Q: The target is the phage head-tail joining protein from Sphingomonadaceae, and the binder is an antibody Fv, with H: marking its heavy chain and L: its light chain. Residues are numbered sequentially along each chain.
Target sequence: MRIESGKLDRRVELLAPMMKQNDIGEVLEQWCAVANFWAQRLELRTVDVARTSGTDDVARGRYLIRYRDDLSTNLRVAIDGTLYAITGIDEPDRRTMMIISVEGL
Starting binder: VH: EVQLVQSGGGLVQPGRSLRLSCTASGFNFDLAQMSWVRQAPGKGLEWVGFIKAEIFNYTTEYAASVKGRFTISRDDSKSIAYLQMNSLKTEDTAVYYCTRLKIKSSYWGQGTLVTVSS VL: DVVMTQSPLSLPVTPGEPASISCRSSQSFVDDDGNDLLDWYLQKPGQSPQLLIYLASNRASGVPDRFSGSGSGTDFTLKISRVEAEDVGVYYCMQYDDSGIDTFGPGTKVDIK

Structure prediction before any mutation:
């Protein structure tokens, strides 16, 4: 499946942890936006429904994006004002697209 | 940790059938393209075919040497890929690997020996 | 049909010396970003193949920097700057197309002489 540009309608902010020092010398972890990109929300089927029946009730989603080399599961995303952990990064065809799986925080 | 654990090989006579299984863990199997690669004794690697994820309608392709005789399928609820081998020939004798090939990484099962001999 | 060749098919090496393996394809496959869709695999004795180089020139994770890939179009080279005993095995180039069909080269057996 190729990405149709008009279907990439969700704006995603990619967040990375940065260590910043506050005014009293403490080093704190802060999540900072490092990139943004467009995504298509996927309606993935039977396996997603089966997996949610035995776990905590958290928001889950899968998003189709163009390939990018800066993703990892220790990063987070913000989508429509909601913060998510990246729980999976998948390549459905080794070409120009990727799928990210996310869970709400 | 990604694991591909294979089963189902053995010795069969020409013209018979076998089904190989590949059980996957450690990744989102339902989003993965899965492939089969074989290696005849003392020979090189030969691509056998692939099956794509549901978002690509489980599309399959096969090498000319096996097309019409082999069928690749999958059960996403169990995270298993299958290779159904029909009308086996002595030329099909090989170690069969299931694979998950990504742009920057690859994962291979341990290999399953299939021997086709009278 | 894609035809792949490798040269040499057998490569006896002395530990500590460099090695070079050539791969040629009958067709060029390049992605939208200009990357050649050619990988190198090593199959050590008794093991499943492992990825060494992806997209012609990039080392896979955990691959020592003595391995390097180069080339473009239809001509590619794998180099080992200083061969070690653990590098023994069969090296395959592999090219894939935009449909996902894989074509392996015939393999180059690297062995200690």
């Amino acid at each position: 499946m190729r990405i149709e540009s008009g279907k990439l309608d969700r704006r995603v902010e990619l967040l990375a942890p940065m260590m910043k020092q506050n005014d009293i010398g403490e080093v704190l972890e802060q999540w900072c936006a490092v990139a943004n990109f467009w995504a298509q929300r996927l309606e993935l089927r039977t396996v997603d429904v089966a997996r949610t029946s035995g776990t905590d009730d958290v928001a889950r989603g899968r998003y189709l994006i163009r390939y990018r080399d800066d993703l990892s599961t220790n990063l987070r995303v913000a989508i429509d004002g909601t913060l998510y952990a990246i729980t999976g990064i998948d390549e459905p065809d080794r070409r120009t697209m990727m799928i990210i799986s996310v869970e709400g925080l | 940790e990604v694991q591909l654990v294979q089963s189902g090989g053995g010795l069969v006579q020409p013209g018979r059938s076998l089904r190989l299984s590949c059980t996957a863990s450690g990744f989102n199997f339902d989003l993965a393209q899965m492939s089969w690669v074989r290696q005849a004794p003392g020979k090189g690697l030969e691509w056998v075919g692939f099956i794509k994820a549901e978002i690509f309608n489980y599309t399959t392709e096969y090498a000319a040497s096996v097309k019409g005789r082999f069928t690749i399928s999958r059960d996403d609820s169990k995270s298993i890929a299958y290779l159904q081998m029909n009308s086996l020939k002595t030329e099909d004798t090989a170690v069969y690997y299931c694979t998950r090939l990504k742009i920057k990484s690859s994962y291979w099962g341990q290999g399953t020996l299939v021997t086709v001999s009278s | 049909d894609v035809v792949m060749t490798q040269s040499p098919l057998s490569l006896p090496v002395t530990p500590g010396e460099p090695a070079s393996i050539s791969c040629r394809s009958s067709q060029s496959f390049v992605d939208d970003d200009g990357n050649d869709l050619l990988d190198w695999y090593l199959q050590k004795p008794g093991q499943s193949p492992q990825l060494l180089i992806y997209l012609a020139s990039n080392r896979a994770s955990g691959v020592p920097d003595r391995f390097s890939g180069s080339g473009s179009g239809t001509d590619f080279t794998l180099k080992i700057s200083r061969v070690e005993a653990e590098d023994v095995g069969v090296y395959y180039c592999m090219q894939y197309d935009d449909s996902g069909i894989d074509t392996f080269g015939p393999g180059t057996k690297v062995d200690i002489k």
Nobody has measured binding here; every structure and outcome discussed is computed by a structure prediction model. The first candidate carries one mutation, L:G100K. In the start, the backbone of G100, in CDR-L3, hydrogen-bonds to the target's R94. What does lysine do?

A: By the score the candidate is level with the start, which stays the running best. The backbone bond to R94 disappears, and K100 makes only marginal contact with that arginine. Both side chains are positive, so lysine probably has little to offer there.

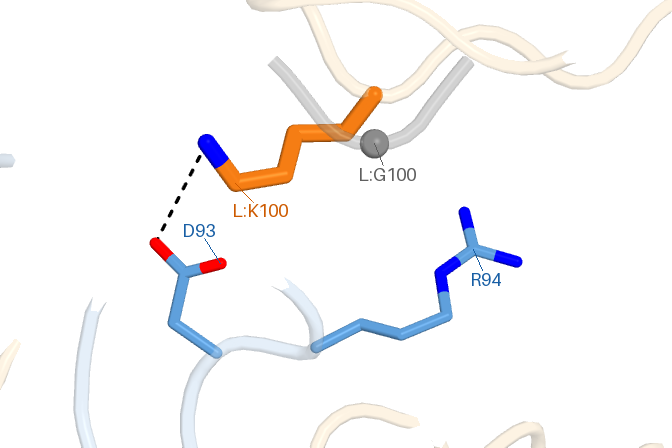
L:G100K near target residues D93 and R94, with the old side chain in gray, the new one in orange and the target in blue. Throughout, dashed lines are the polar contacts of just the one model drawn; the description keeps to bonds found in a majority of the models.

Q: Next is H:N28H, in CDR-H1. N28 lies against the target's D90 and hydrogen-bonds to it. Can histidine stand in?

A: It can, with no real change in predicted binding, so the start remains the running best. H28 keeps both the hydrogen bond and the contact with D90. Both side chains are polar and able to hydrogen-bond, which likely explains the tie.

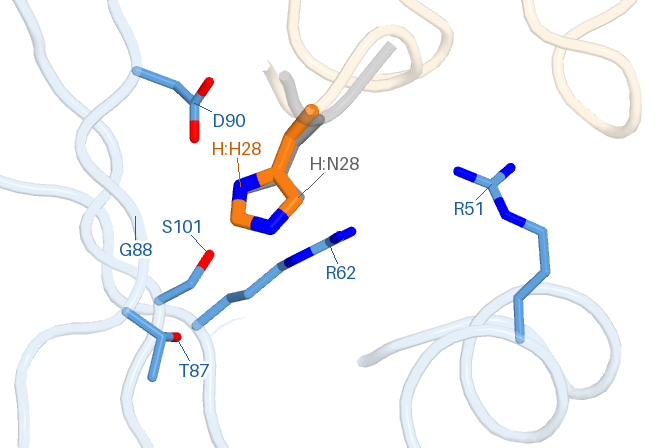
H:N28H beside target residues including R51, R62 and D90.

Q: The third candidate is L:D102Y. D102, at the end of CDR-L3, forms a salt bridge with the target's R94. What if it becomes tyrosine?

A: The candidate is inferior by the score, and the start is kept. Y102 hardly meets R94, and the backbone hydrogen bond from L:G100 to R94 goes too. L:D39 picks up a salt bridge with the same arginine, but that does not rescue the score. Tyrosine has no negative charge to pair with R94, which is the likely cost.

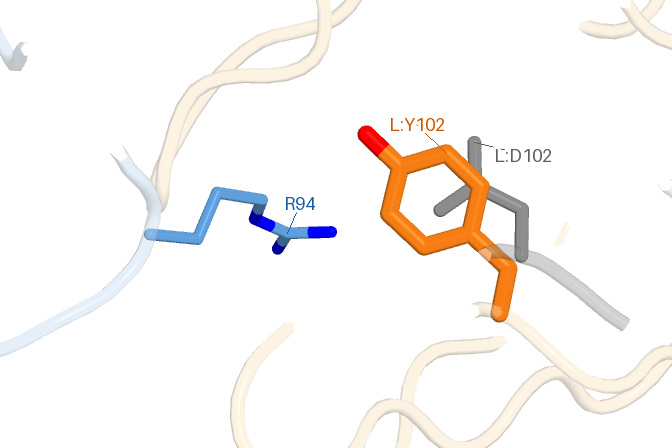
L:D102Y and the target's R94.

Q: Now H:Q33E, in CDR-H1. Q33 only grazes the target's P92 and D93. Does a negative charge help?

A: Predicted binding is essentially unchanged, and the start still leads. E33 does gain a salt bridge with R94 and a backbone-to-backbone hydrogen bond with P92, while H:I55 reaches I99. Against that, H:F56 loses its contact with D93. Opposite charges explain the new bridge, but a new bridge need not raise the score.

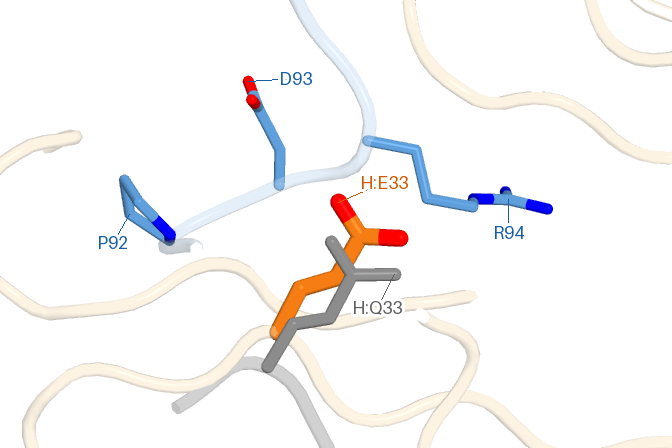
H:Q33E with target residues P92, D93 and R94.

Q: Three mutations come together next: H:L101F, H:K104A and L:D98Y. L101 rests against the target's R94, K104 sits loosely near Y67 and D69, and D98 both touches R95 and forms a salt bridge with it. How does the set do?

A: It matches the start, which therefore stays in place. F101 still covers R94, A104 touches nothing steadily, and Y98 keeps contact with R95 but not the salt bridge. L:D32 gains one with R2. Perhaps that new charge pair offsets the lost one; the individual mutations cannot be separated.

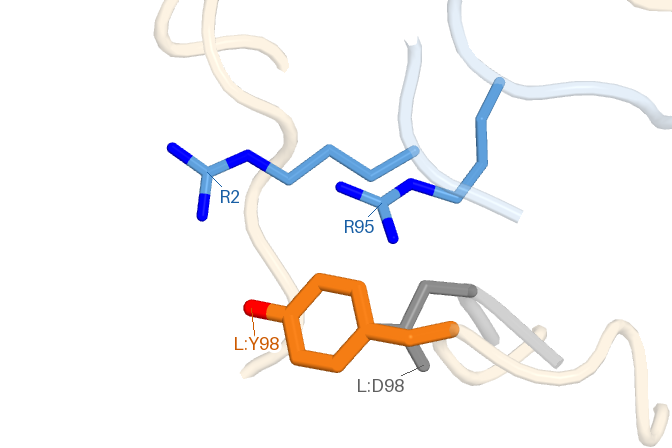
L:D98Y near target residues R2 and R95.

Q: H:K52R swaps one positive side chain for another in CDR-H2. K52 has no steady contact with the target. Is there anything to gain?

A: There is: the candidate is superior by the score and becomes the running best. Yet R52 has no steady target contact either, so the contacts leave the gain unexplained. Positive charge alone cannot be the reason, since lysine already had it.

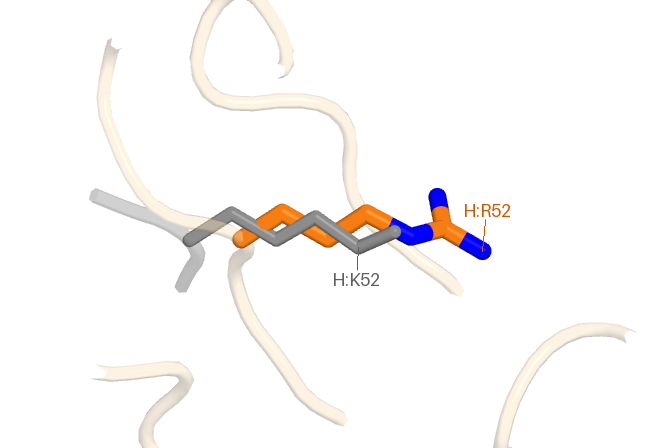
H:K52R, with no target residue close enough to be drawn.

Q: On that background come H:N28W, H:R100Y and H:I103G. N28 bonds to D90, R100 hydrogen-bonds to the backbone of E91, and I103 touches Y67, E91 and R94 while its backbone bonds to E91. What happens when all three change?

A: Predicted binding is far weaker, and the K52R design stays the running best. The model no longer places the binder with confidence, so there are no new contacts to read. Glycine strips away the whole isoleucine side chain, a plausible part of the loss, but the three mutations cannot be told apart.

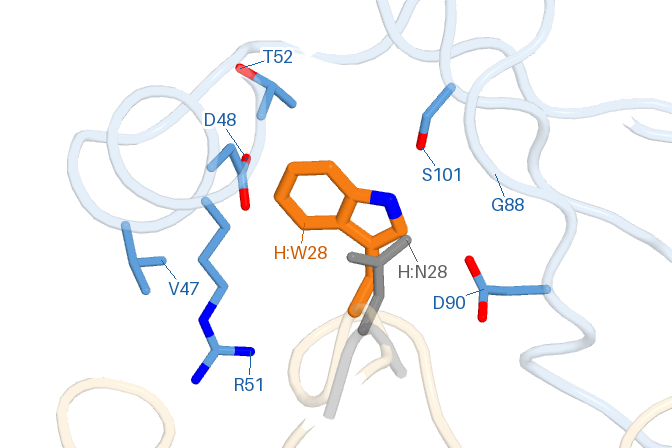
H:N28W around target residues including V47, R51 and D90.

Q: H:I103P then tests that CDR-H3 position alone. I103 has the same contacts as before: Y67, E91 and R94, plus the backbone hydrogen bond to E91. Does proline hold them?

A: Only partly, and the modelled interaction gets weaker; the running best is unchanged. P103 still touches all three residues but loses the backbone bond, as expected of proline, which has no backbone N–H to give. New salt bridges, H:K102 with E91 and L:D31 with R95, do not make up for it, and L:D98 loses its backbone bond to R95.

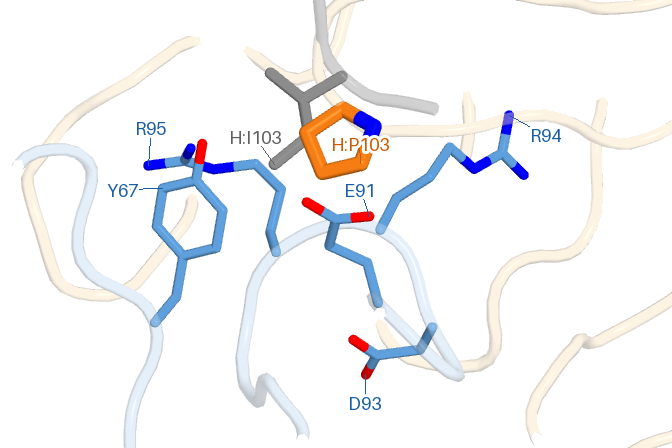
H:I103P among target residues Y67, E91 and R94.

Q: Another trio: H:E54V, H:L101Y and H:K104R. E54 lies against the target's R45, L101 against R94, and K104 forms a salt bridge with D69. Is the trio tolerated?

A: No, it is far inferior by the score, and the K52R design is retained. The model again gives no trustworthy arrangement, so the contacts cannot explain the drop. K104R keeps its positive charge and looks the mildest on paper, but nothing here isolates a culprit.

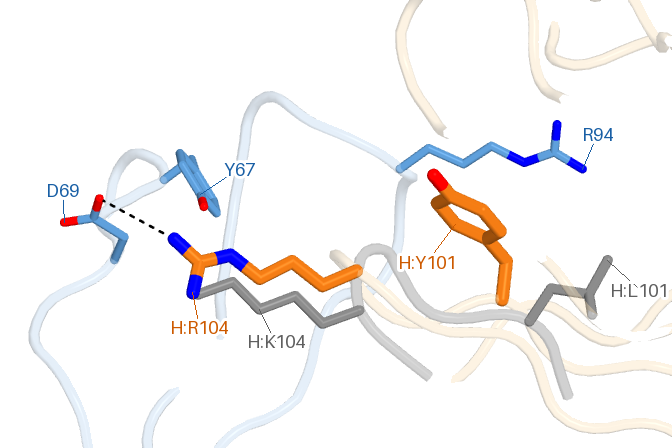
H:L101Y and H:K104R near target residues Y67, D69 and R94.

Q: What about L:S99A, a small trim in CDR-L3 where S99 makes no steady contact?

A: The score barely registers it, and the running best stays. A99 makes no steady contact either. Losing a hydroxyl that met nothing on the target would be expected to matter little.

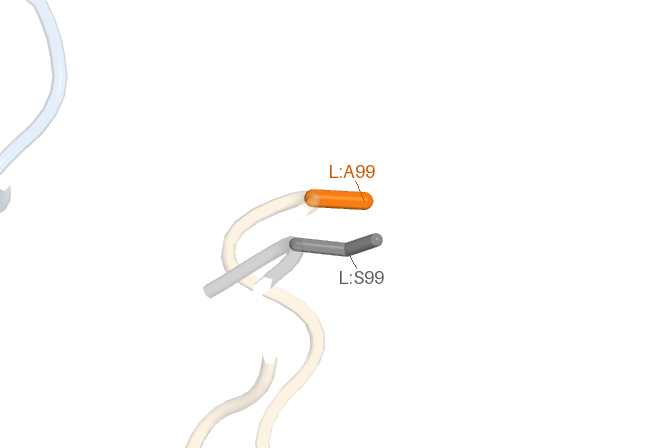
L:S99A, with no target residue close enough to be drawn.

Q: H:E54K reverses a charge in CDR-H2, where E54 lies against the target's R45. Does that hurt?

A: Not noticeably: predicted binding holds level, and the running best stands. K54 does let go of R45, as two positive side chains might. The E54 contact therefore seems to carry little weight in the prediction.

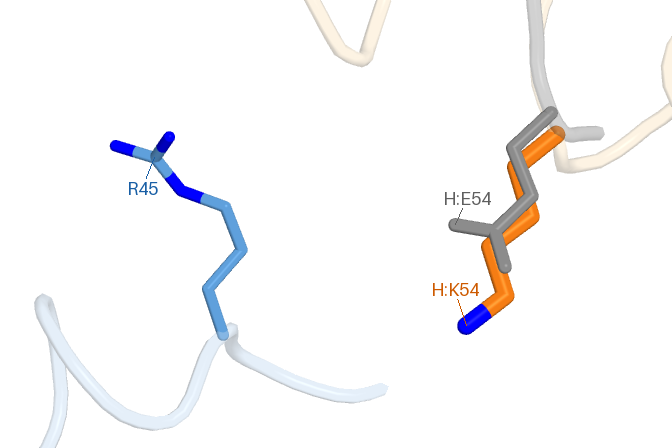
H:E54K and the target's R45.

Q: L:Y96F removes only a hydroxyl. Y96, in CDR-L3, rests on the target's R94. Is the hydroxyl needed?

A: Apparently not, as the two designs score alike and the running best is kept. F96 covers R94 just as Y96 did, and H:I55 also reaches I99. The aromatic ring is common to both, so it probably accounts for the preserved contact.

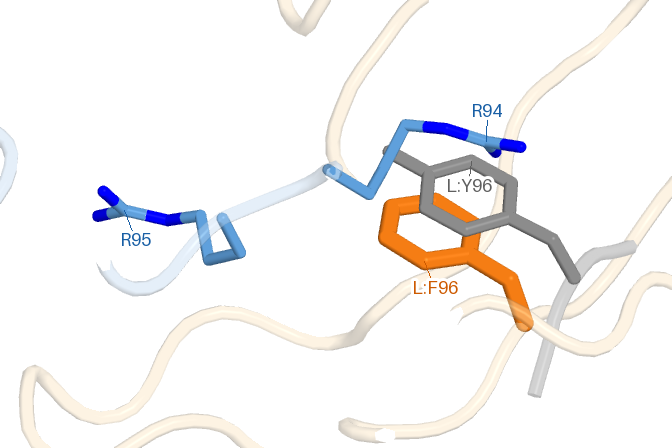
L:Y96F with target residues R94 and R95.

Q: H:L101D puts a negative charge in CDR-H3, where L101 rests against R94. Better or worse than leucine?

A: Better: the modelled interaction gets stronger, and this candidate is the new running best, carrying K52R and L101D. D101 stays against R94 and adds a salt bridge, a natural match of opposite charges. H:Q33 also gains contact with D93 and a backbone-to-backbone bond with P92. The gain comes despite lost backbone bonds from L:D98 to R95 and L:G100 to R94.

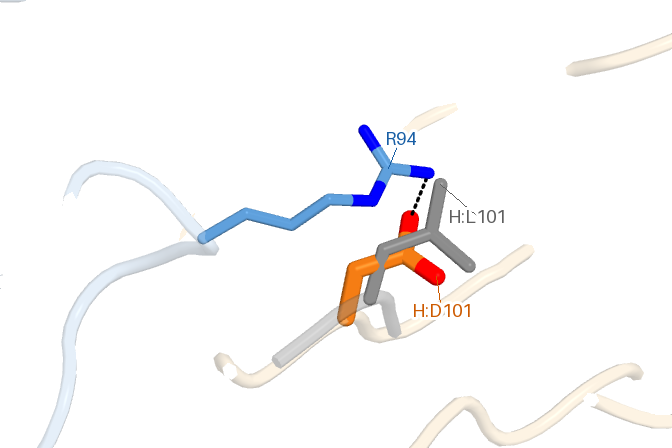
H:L101D and the target's R94.

Q: Three light-chain mutations now join that design: L:D31Y, L:D32Q and L:Y96G. D31 only brushes T96, D32 forms a salt bridge with R2, and Y96 lies against R94 and R95. What does the set do?

A: It is superior by the score and becomes the running best. Y31 touches R95 and T96 and hydrogen-bonds to the backbone of M1. Q32 lies against R2 and I3 and bonds to the backbone of I3, while G96 keeps only slight contact. Nearby, L:D33 now bonds to T96. H:D101 loses its salt bridge with R94, though. A larger, aromatic Y31 may help by covering more of the target, but the gain belongs to the set.

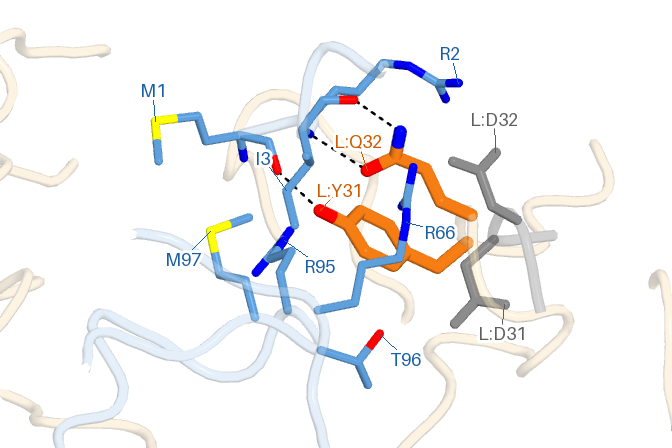
L:D31Y and L:D32Q around target residues M1, R2, I3 and T96.

Q: The next set is H:D30E, L:L37Y and L:D98Y. D30 forms a salt bridge with R51. L37 touches R95, and its backbone bonds to R94. D98 has a salt bridge with R2 and a backbone-to-backbone bond with M1. Does the set improve matters?

A: It is inferior by the score, so the running best is unchanged. E30 swaps partners, pairing with R45 and R62 but sitting near the like-charged D48. Y37 loses its backbone bond, and Y98 keeps contact with R2 but neither of its bonds. Losing the negative charge of D98 beside R2 may contribute, though the set hides each mutation's share.

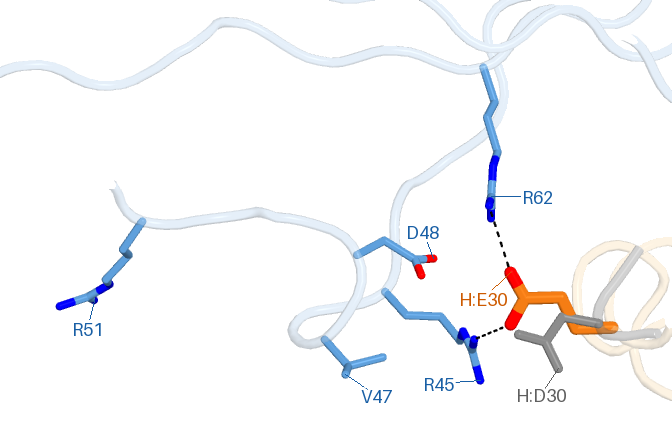
H:D30E among target residues R45, D48, R51 and R62.

Q: L:Q32D restores aspartate at a CDR-L1 position that now touches R2 and I3 and bonds to the backbone of I3. Is glutamine worth keeping?

A: The score shows no real preference, and the running best, with Q32, remains. D32 gives up I3 but forms salt bridges with R2 and R66. Gained charge pairing probably balances the lost contacts.

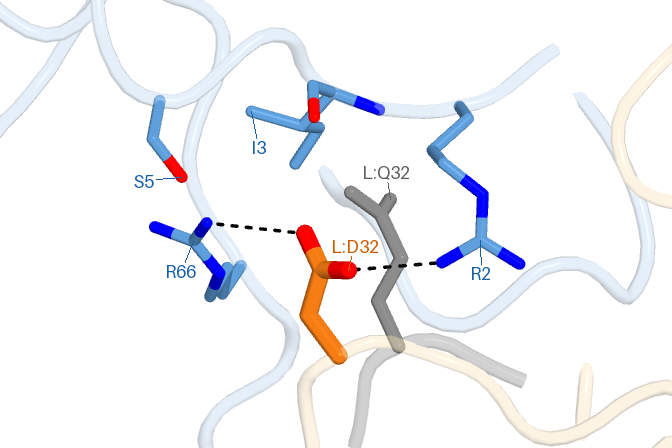
L:Q32D near target residues R2, I3 and R66.

Q: H:L31V shortens a greasy side chain in CDR-H1 that touches R62, D90 and I99. Does the trim cost anything?

A: Nothing clear: predicted binding is about equal, and the running best stays. V31 keeps D90 and I99 but not R62, which H:D30 now meets through a salt bridge. Valine is smaller but still hydrophobic, which fits the retained contact with I99.

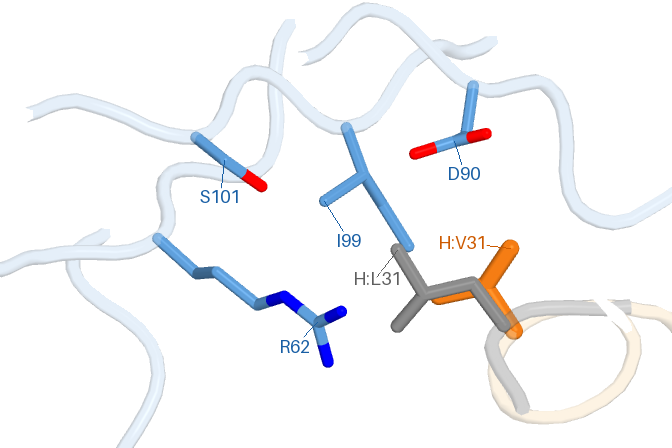
H:L31V with target residues R62, D90 and I99.

Q: H:D101E keeps the negative charge in CDR-H3 on a longer side chain. D101 currently touches R94 without a salt bridge. Is glutamate equivalent?

A: Far from it: predicted binding is much weaker, and the running best is kept. E101 still touches R94, and H:D30 gains a salt bridge with R62. L:Q32 loses R2 and its bond to I3, but these changes do not clearly account for so large a drop. Negative charge at 101 is evidently not enough by itself.

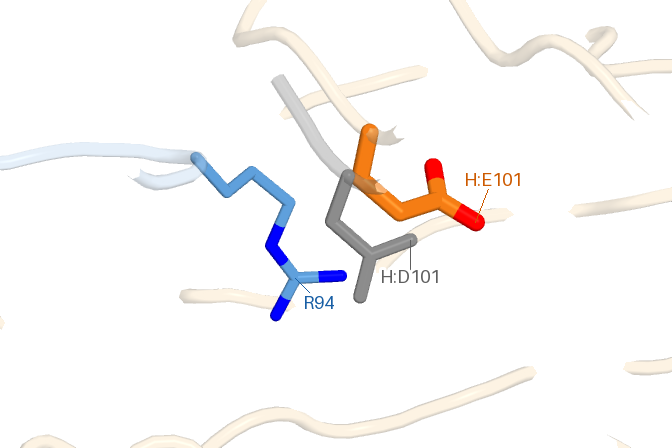
H:D101E and the target's R94.

Q: Which design stands at the end?

A: The overall best carries H:K52R, H:L101D, L:D31Y, L:D32Q and L:Y96G, and is far superior to the start by the score.
Final binder: VH: EVQLVQSGGGLVQPGRSLRLSCTASGFNFDLAQMSWVRQAPGKGLEWVGFIRAEIFNYTTEYAASVKGRFTISRDDSKSIAYLQMNSLKTEDTAVYYCTRDKIKSSYWGQGTLVTVSS VL: DVVMTQSPLSLPVTPGEPASISCRSSQSFVYQDGNDLLDWYLQKPGQSPQLLIYLASNRASGVPDRFSGSGSGTDFTLKISRVEAEDVGVYYCMQGDDSGIDTFGPGTKVDIK

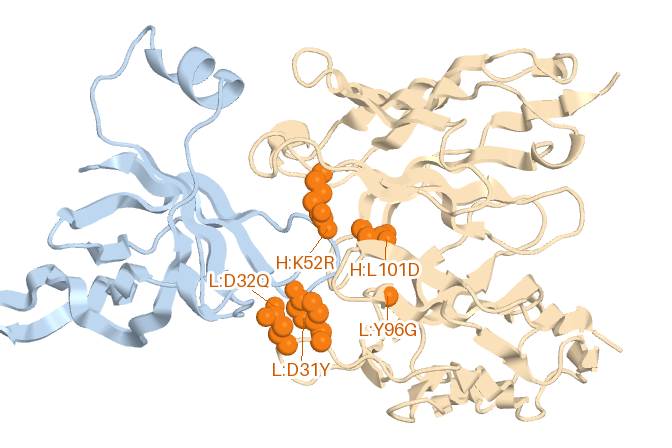
The whole final complex, with the target in pale blue, the binder in pale orange and the side chains that differ from the start as orange spheres.

Q: So what does this target want from a binder?

A: The predictions favor a binder that answers a strongly positive surface, where R2, R45, R94 and R95 recur as partners. Acidic side chains suit it, but position matters. L:D102 bridges R94 and R95 in the final model, and tyrosine there scores worse. At H:101, aspartate beats leucine, while glutamate is far worse, so copying the charge is not enough.

H:I103 is the clearest hydrophobic anchor. It touches Y67, E91, R94, R95 and T96, and its backbone bonds to E91; proline breaks that bond and scores worse. Around it, H:L31 and H:F56 cover I99, and valine also serves at 31. H:R100 bonds to the backbone of E91 and P92, but it was changed only within a failed set, so its importance is unproven.

In CDR-L1, the predictions favor tyrosine at 31 and glutamine at 32 as part of a set with L:Y96G. Aspartate does equally well at 32, and phenylalanine could replace tyrosine at 96 earlier on. Arginine is preferred to lysine at H:52, for reasons the contacts do not show.

Some positions are forgiving: H:N28 accepts histidine, H:Q33 accepts glutamate, H:E54 accepts lysine, and L:S99 and L:G100 accept the single changes tried. What to avoid is proline at H:103, glutamate at H:101 and the loss of L:D102. Sets that change several contact residues at once also deserve caution: two in the heavy chain lose the confident pose, and the one spanning H:30, L:37 and L:98 scores worse, without showing which mutation is to blame.